The starting design was a 112-residue nanobody (VHH), modelled with its CDR2 against the N-terminal region of a DUF6916 family protein from Oceanospirillales. No experimental measurements were involved: all structures and binding effects are computational predictions.

Target sequence: MDNLDKNLFTEIINQAVSVDLPDGSGAAELVITEVESCSLNGDEWESFCVCLQGEDNCHLPQGTYQVSHAIFGTQDIFLSPKSPTDYEIIINRKKA

Starting nanobody, numbered sequentially along the chain like the target: EVQLVESGGGLVQAGGSLRLSCVASGITISNDIVAWYRQPPGNERDWVATIFKEYKFYADSVKGRFTVSRDNAKNTLYLQMNSLEPEDTATYYCWDHDAKIWGQGTLVTVSS

The predicted pose of the binder on its target:
């Protein structure tokens, strides 16, 4: 997670990530559509949101998933649904 | 001609170290997504590590033991493997995601 920063996600806007389904039946594809900065007061932390969109019947509940991409391989990432097809990853990380 | 050529494999005792090299020719890998994979005997090819710009990512099984790096002047990708275990026995392949090419592989055998 430490190397998953805003700049990295910005590099892969409009690319898909693969999200393993928890029942082992396969994977869903979510496309990164937007990366938004949330500035917190203070010099030690940054916060940003990665917005993702799935297919019409995606329906992923909130939780931690194995998420894969060519750059970062497979990582455990917490996903929050905004709608049946729209999802977000919120990352709060300590600045170097 | 575009190719990736791995070297540095061999036989090593558990706990030992090896450094693998992957030399690219016909393409420049400095800004590409480049990775190491390994294929244990009789098994699938598994992701090991990726380097992209300043970003480095590792499979959980190798974190803390393996280090991926790149020398842009030599157009070469490296994998430093420390604290080797018998489970690390595999043919190691270099992959350039942008060019969609594999190297020929280099065999690493870790004996107990």
């Amino acid at each position: 997670m430490d190397n998953l920063d805003k700049n990295l996600f910005t590099e892969i806007i409009n690319q898909a990530v693969s999200v393993d389904l928890p029942d082992g039946s396969g994977a869903a594809e979510l496309v990164i559509t937007e990366v938004e900065s949330c500035s917190l007061n203070g010099d030690e932390w940054e916060s940003f949101c990665v917005c993702l969109q799935g297919e019409d019947n995606c329906h992923l509940p909130q939780g931690t998933y194995q998420v894969s991409h060519a750059i970062f391989g497979t990582q455990d990432i917490f996903l929050s649904p905004k709608s049946p097809t729209d999802y977000e990853i919120i990352i709060n990380r300590k600045k170097a | 001609e575009v190719q990736l050529v791995e070297s540095g494999g061999g036989l090593v005792q558990a706990g030992g170290s090896l450094r693998l090299s992957c030399v690219a020719s016909g393409i420049t890998i400095s800004n590409d997504i480049v990775a190491w994979y390994r294929q244990p005997p009789g098994n699938e090819r598994d992701w090991v590590a990726t380097i992209f710009k300043e970003y480095k990512f590792y499979a959980d099984s190798v974190k803390g033991r393996f280090t991926v790096s790149r020398d842009n002047a030599k157009n070469t990708l490296y994998l430093q493997m420390n604290s080797l275990e018998p489970e690390d026995t595999a043919t190691y392949y270099c992959w350039d995601h942008d060019a969609k090419i594999w190297g020929q592989g280099t065999l690493v055998t870790v004996s107990s």

In CDR2, Phe57 lay against target Asn3, Leu4, Leu8, Ile71 and Phe72. Tyr55 hydrogen-bonded to target Asp5 and the Leu8 backbone, the Lys56 backbone bonded to target Asn3, and Lys53 formed a salt bridge with Glu11 on a target helix. Binder Ile33 (CDR1), Thr50 and Phe52 (CDR2) gathered around the target's loop residue Ile71. Framework Trp47 covered target Phe72 and Gly73, and His97 (CDR3) met target Ala70. Each mutant was made from, and compared with, the best design so far, called the incumbent.

The mutant p.Tyr55His + p.Phe57Tyr was predicted to bind much worse, and no reliable pose emerged. Histidine may have been too short to reach target Asp5 as Tyr55 had, while Tyr57 brought a hydroxyl to a largely nonpolar patch.

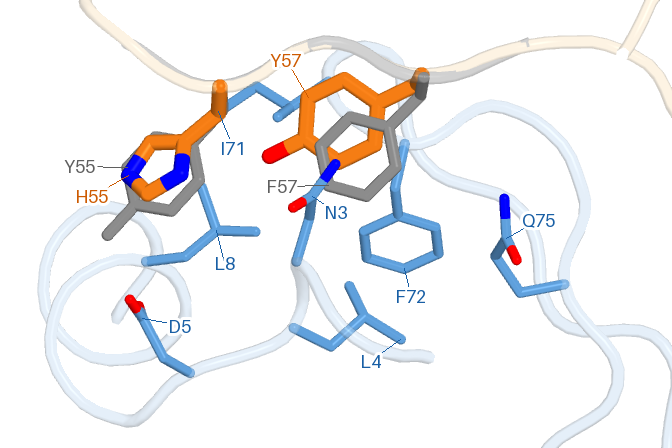
Edits p.Tyr55His + p.Phe57Tyr overlaid on the incumbent's pose near target Asp5, Leu8 and Phe72, with old side chains gray, new ones orange and target residues blue. The close-ups each come from a single predicted structure, whose polar contacts are dashed; the description keeps to bonds found in a majority of the models.

Predicted affinity fell sharply with p.Ile33Met + p.His97Leu. Binder Ile33 and His97 had rested on target Ile71 and Ala70, respectively. Both replacements were hydrophobic, yet the complex could not be placed confidently, suggesting that nonpolar character alone was insufficient.

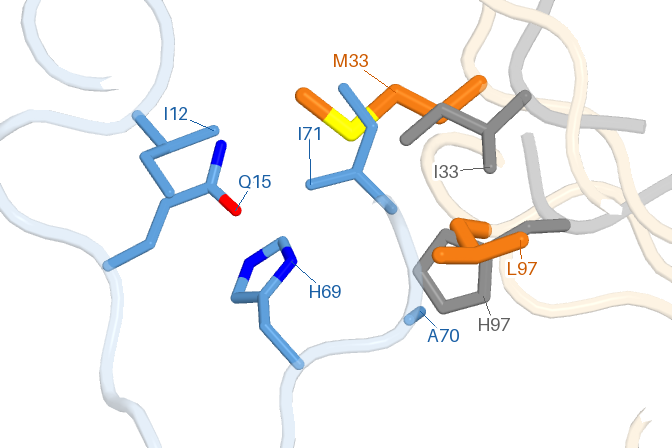
Edits p.Ile33Met + p.His97Leu beside target His69, Ala70 and Ile71.

With p.Lys53Arg + p.Asp98Asn, predicted binding was improved, and this mutant became the incumbent. Arg53 kept the salt bridge to target Glu11, and its guanidinium group may have paired better with the carboxylate. Position 98 in CDR3 had no steady contact before or after. Binder Thr50 loosened from target Ile71 and Tyr55 lost its bond to the Leu8 backbone, so the contacts did not fully explain the gain.

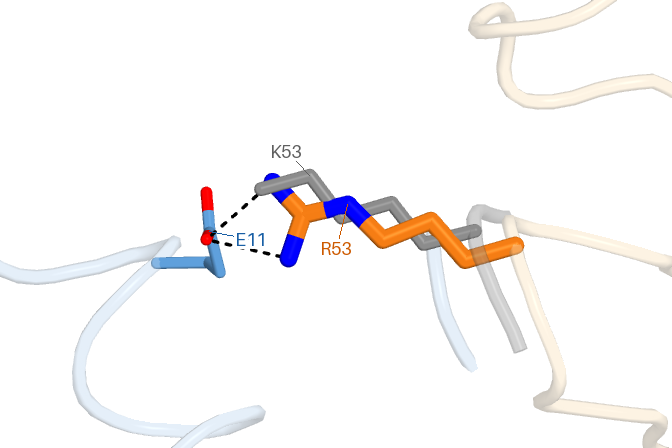
Edit p.Lys53Arg opposite target Glu11.

The combination p.Thr50Ser + p.Phe52Leu + p.Tyr55Asn was predicted to be deleterious. Ser50 bonded to the backbone of target Ile71, and Leu52 kept the phenylalanine's contacts with Glu11 and Ile71. Asn55, however, bonded to target Glu11 in place of the tyrosine's contacts with Asn3, Asp5 and Leu8. The pose shifted toward target Ala70 and lost contacts at Asn3 and Leu4, apparently a poor exchange.

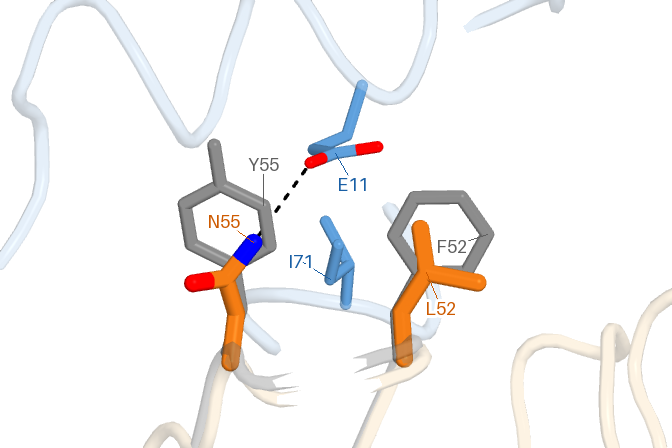
Edits p.Phe52Leu + p.Tyr55Asn near target Glu11 and Ile71, with the old binder overlaid on the new pose.

Predicted affinity rose with p.Asp32Asn + p.Phe52Tyr + p.Lys56Ile, and all three edits were carried forward. Tyr52 kept a ring against target Ile71 and added a hydrogen bond to Glu11, a plausible but unisolated source of the gain. Ile56 retained the backbone bond to target Asn3, position 32 in CDR1 still had no steady contact, and Thr50 settled back onto target Ile71.

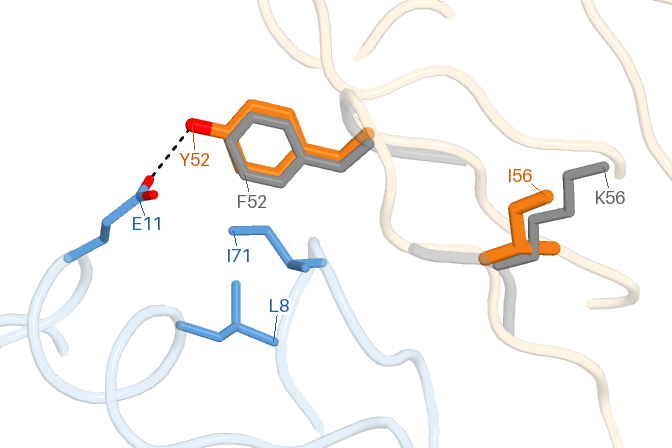
Edits p.Phe52Tyr + p.Lys56Ile with target Leu8, Glu11 and Ile71.

For p.Ile33Gly + p.Arg53Val, predicted binding was greatly reduced, with no dependable pose. Glycine removed a side chain that had covered target Ile71, and valine could not form the salt bridge to Glu11. Either loss might have been responsible.

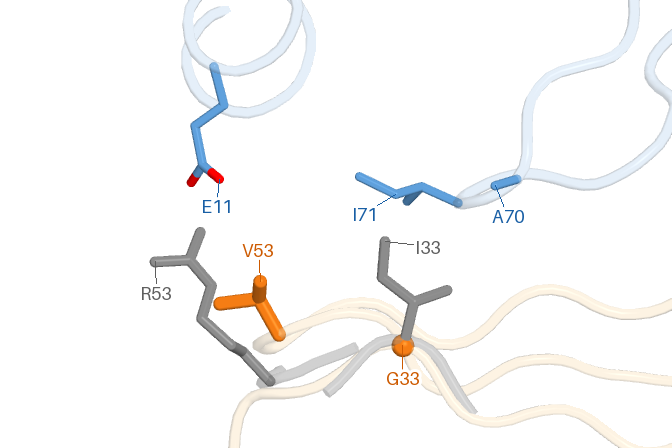
Edits p.Ile33Gly + p.Arg53Val overlaid on the incumbent's pose near target Glu11 and Ile71.

On its own, p.Thr50Leu was predicted to be strongly deleterious and left the pose uncertain. Thr50 had sat directly against target Ile71, so the larger leucine probably lacked room.

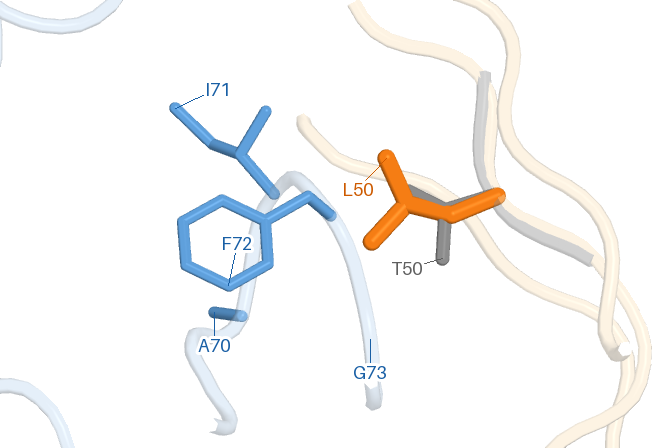
Edit p.Thr50Leu overlaid on the incumbent's pose beside target Ala70, Ile71 and Phe72.

The mutant p.Ile33Val + p.Tyr52Arg + p.Tyr55Thr was predicted to bind far worse and could not be reliably positioned. Arginine might in principle have paired with target Glu11, but the edits removed the rings lying on target Ile71 and Leu8. Threonine was also probably too short to reach target Asp5.

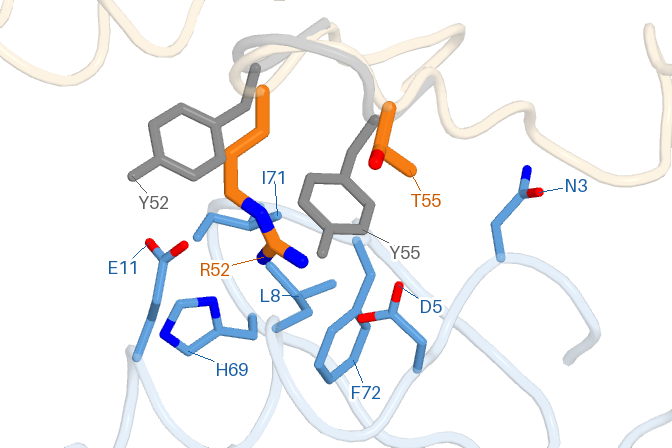
Edits p.Tyr52Arg + p.Tyr55Thr overlaid on the incumbent's pose near target Asp5, Leu8, Glu11 and Ile71.

The single edit p.Thr50Gly improved predicted binding and gave a new incumbent. Gly50 only grazed target Ala70 and Ile71, but its neighbours gained: Ile33 and Trp47 now contacted Ala70, and Trp47 hydrogen-bonded to its backbone. Removing the side chain seemingly let the target loop sit closer. The Ile56 backbone bond to target Asn3 disappeared, as did a like-charge approach between binder Asp60 and target Asp76.

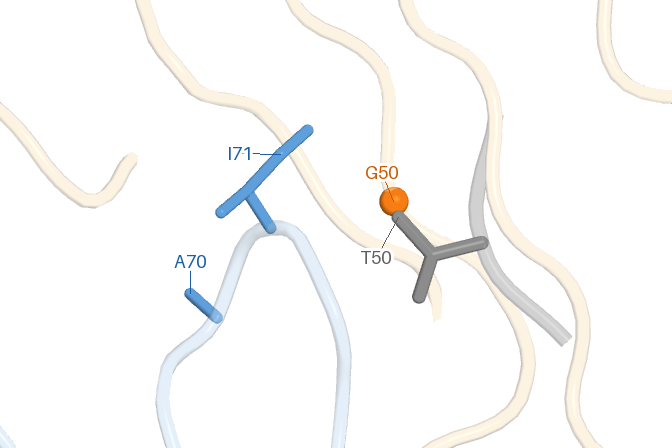
Edit p.Thr50Gly next to target Ala70 and Ile71.

Predicted affinity fell steeply with p.Tyr52Trp + p.Ile56Ser + p.Phe57Lys. Trp52 still touched target Glu11 and Ile71 but lost the hydrogen bond, and Ser56 made no steady contact. Lys57 formed a salt bridge with target Asp5, which Tyr55 released, but gave up Leu4, Leu8, Ile71 and Phe72. The new charge pair probably could not repay the lost hydrophobic burial.

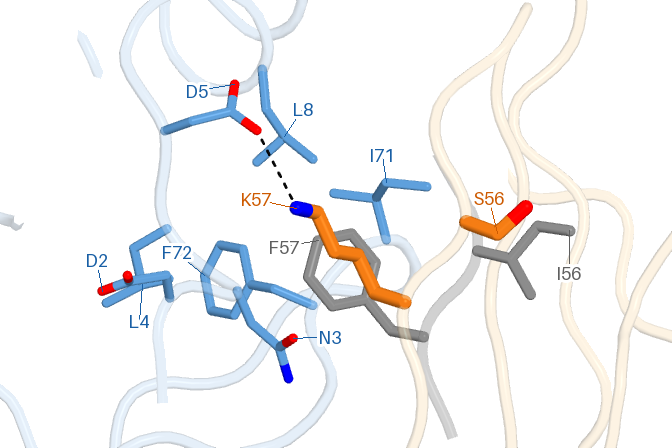
Edits p.Ile56Ser + p.Phe57Lys among target Asn3, Asp5, Leu8 and Phe72.

The edits p.Tyr52Thr + p.Trp95Tyr + p.His97Glu greatly reduced predicted binding. Thr52 touched target Ile71 but no longer Glu11. The Arg53 salt bridge also broke, and binder Glu54 came close to target Glu11, a likely repulsion. In CDR3, Tyr95 made fuller contact with target Ala70, while Glu97 stayed on Ala70 but lost the histidine's hydrogen bond to target His69.

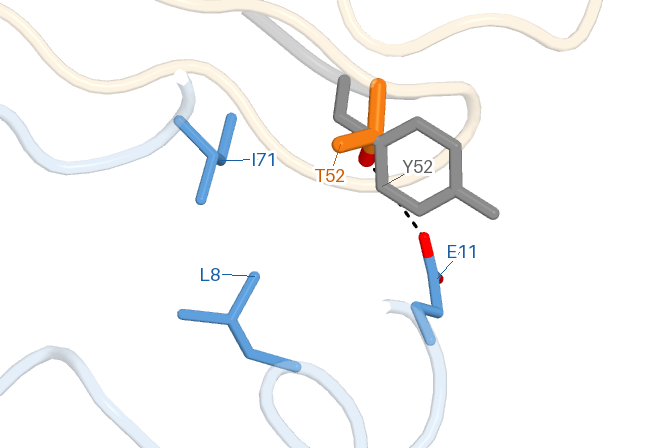
Edit p.Tyr52Thr with target Leu8, Glu11 and Ile71.

Combining p.Gly50Ala + p.Tyr55Ser + p.Phe57Met was predicted to be highly deleterious, and no trustworthy pose was found. Alanine may have crowded target Ala70 and Ile71. Serine and methionine removed both rings from the surface around target Leu8.

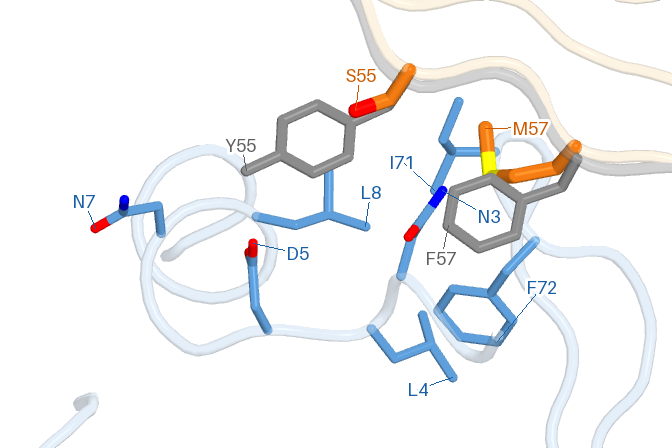
Edits p.Tyr55Ser + p.Phe57Met overlaid on the incumbent's pose near target Asp5, Leu8 and Phe72.

The pair p.Ile33Phe + p.Phe57Tyr was predicted to bind much worse, leaving the binder's placement unresolved. Ile33 now fitted against target His69, Ala70 and Ile71, where a ring may have been too bulky. Tyr57 again introduced a polar group near the target's leucines.

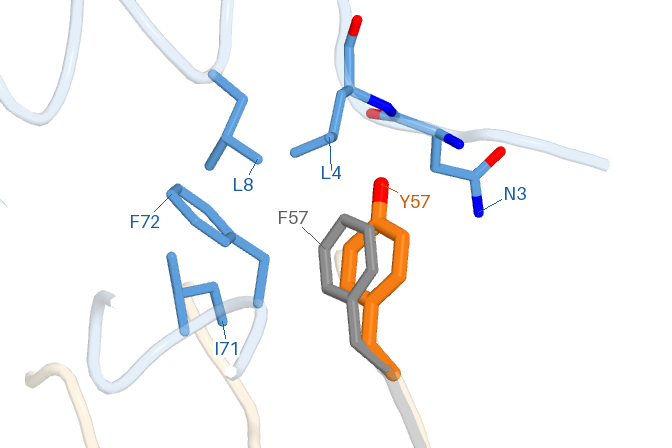
Edit p.Phe57Tyr overlaid on the incumbent's pose near target Leu4, Leu8, Ile71 and Phe72.

With p.Ile33Ser + p.Tyr52His, predicted affinity fell a long way and the pose became unreliable. Both replacements were smaller and more polar, probably leaving target Ile71 poorly covered. Histidine also lacked the tyrosine's reach toward target Glu11.

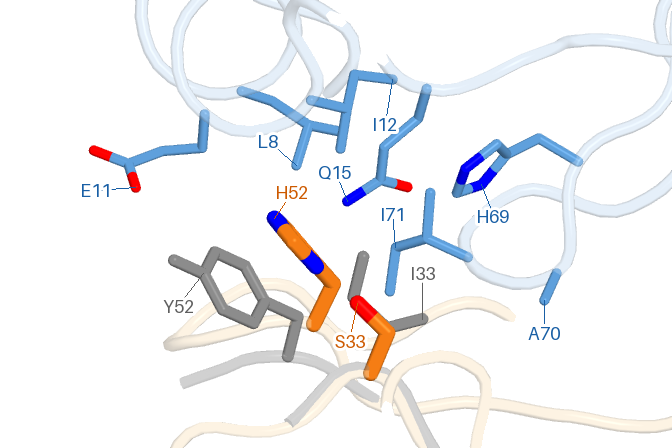
Edits p.Ile33Ser + p.Tyr52His overlaid on the incumbent's pose near target Glu11, His69 and Ile71.

Predicted binding was greatly reduced by p.Ile33Val + p.Gly50Ala. Val33 kept the contacts with target His69, Ala70 and Ile71, and Ala50 pressed on Ile71. However, binder Trp47 stopped packing against target Ala70, and His97 lost its bond to target His69. Even a methyl at position 50 may have held the loop away, although the shorter valine could have contributed.

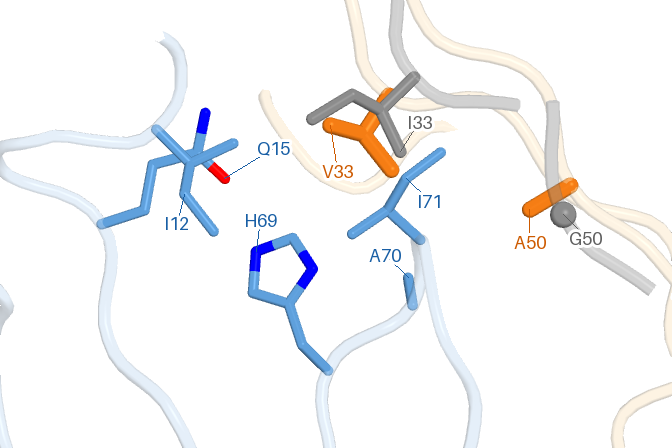
Edits p.Ile33Val + p.Gly50Ala beside target His69, Ala70 and Ile71.

The mutant p.Ile33Trp + p.Arg53Tyr + p.Phe57Tyr was predicted to be severely deleterious and yielded no credible pose. It placed a large ring beside the target's Ile71 loop, removed the charge facing Glu11 and added a hydroxyl at position 57. These effects could not be separated.

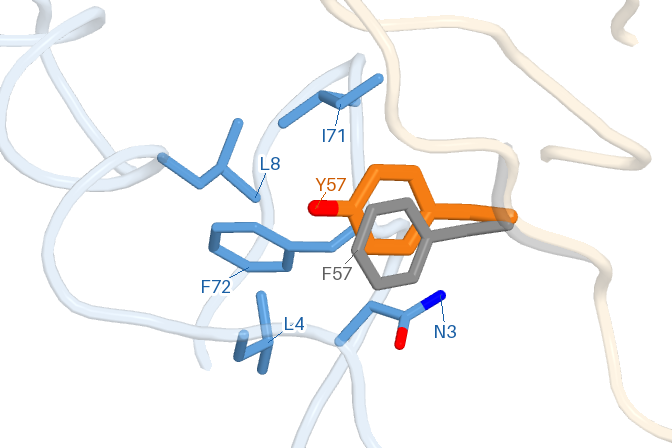
Edit p.Phe57Tyr overlaid on the incumbent's pose with target Asn3, Leu4, Leu8 and Phe72.

Predicted affinity fell heavily with p.Gly50Leu + p.Tyr52Leu + p.Arg53Lys, and the binder's position was uncertain. Leu52 could not hydrogen-bond to target Glu11, whereas lysine had formed the salt bridge in the starting design. Leu50, already deleterious alone in an earlier design, was the likeliest cause.

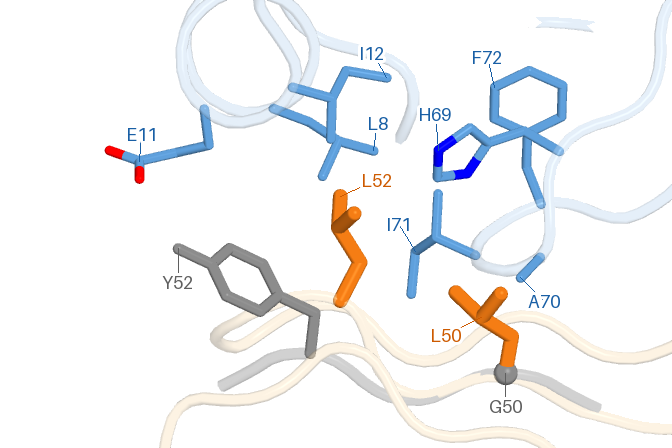
Edits p.Gly50Leu + p.Tyr52Leu overlaid on the incumbent's pose near target Glu11, Ala70 and Ile71.

The mutant p.Ala35Val + p.Gly50Ala + p.Tyr55Phe was predicted to bind far worse, with no settled pose. Ala35 in CDR1 had touched target Ala70, so both Val35 and Ala50 added bulk by that loop. Phe55 kept the ring but lacked the hydroxyl that had bonded to target Asp5.

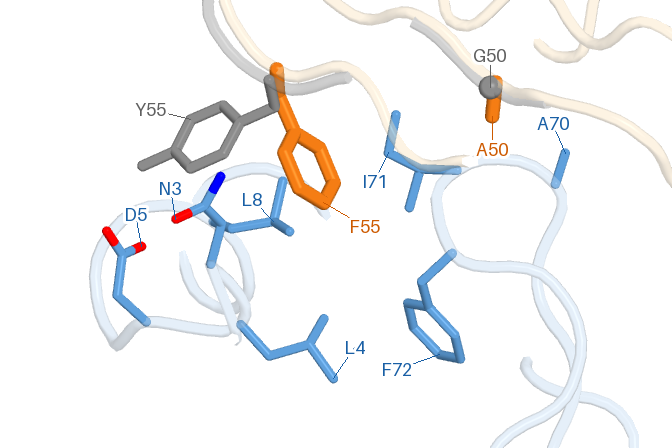
Edits p.Gly50Ala + p.Tyr55Phe overlaid on the incumbent's pose near target Asp5, Leu8, Ala70 and Ile71.

The best design overall carried p.Asp32Asn + p.Thr50Gly + p.Phe52Tyr + p.Lys53Arg + p.Lys56Ile + p.Asp98Asn. It was predicted to bind far better than the start, and its interface was modelled with confidence.

Final sequence: EVQLVESGGGLVQAGGSLRLSCVASGITISNNIVAWYRQPPGNERDWVAGIYREYIFYADSVKGRFTVSRDNAKNTLYLQMNSLEPEDTATYYCWDHNAKIWGQGTLVTVSS

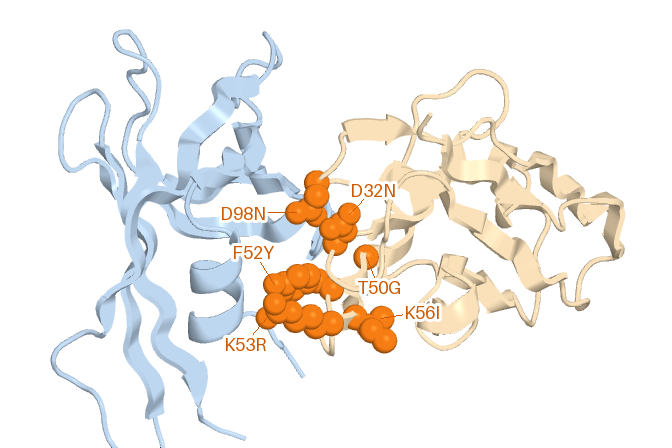
The whole final complex, with the target pale blue, the binder pale orange and side chains that differ from the start as orange spheres.

The predictions favored a close fit around the target's Ala70–Ile71 loop, with glycine at binder position 50 leaving room for Ile33, Ala35 and Trp47 to contact it and His97 bonding to target His69. They favored a nonpolar ring, Phe57, on target Leu4, Leu8, Ile71 and Phe72. The target's acidic residues were best met by long hydrogen-bond donors: Tyr55 for Asp5, and Tyr52 with the positively charged Arg53 for Glu11. The predictions argued against bulk at position 50, resizing Ile33, replacing the rings at 52, 55 or 57, and removing the charge at 53. Only position 50 was tested alone, so the other preferences rest on combined edits and modelled contacts.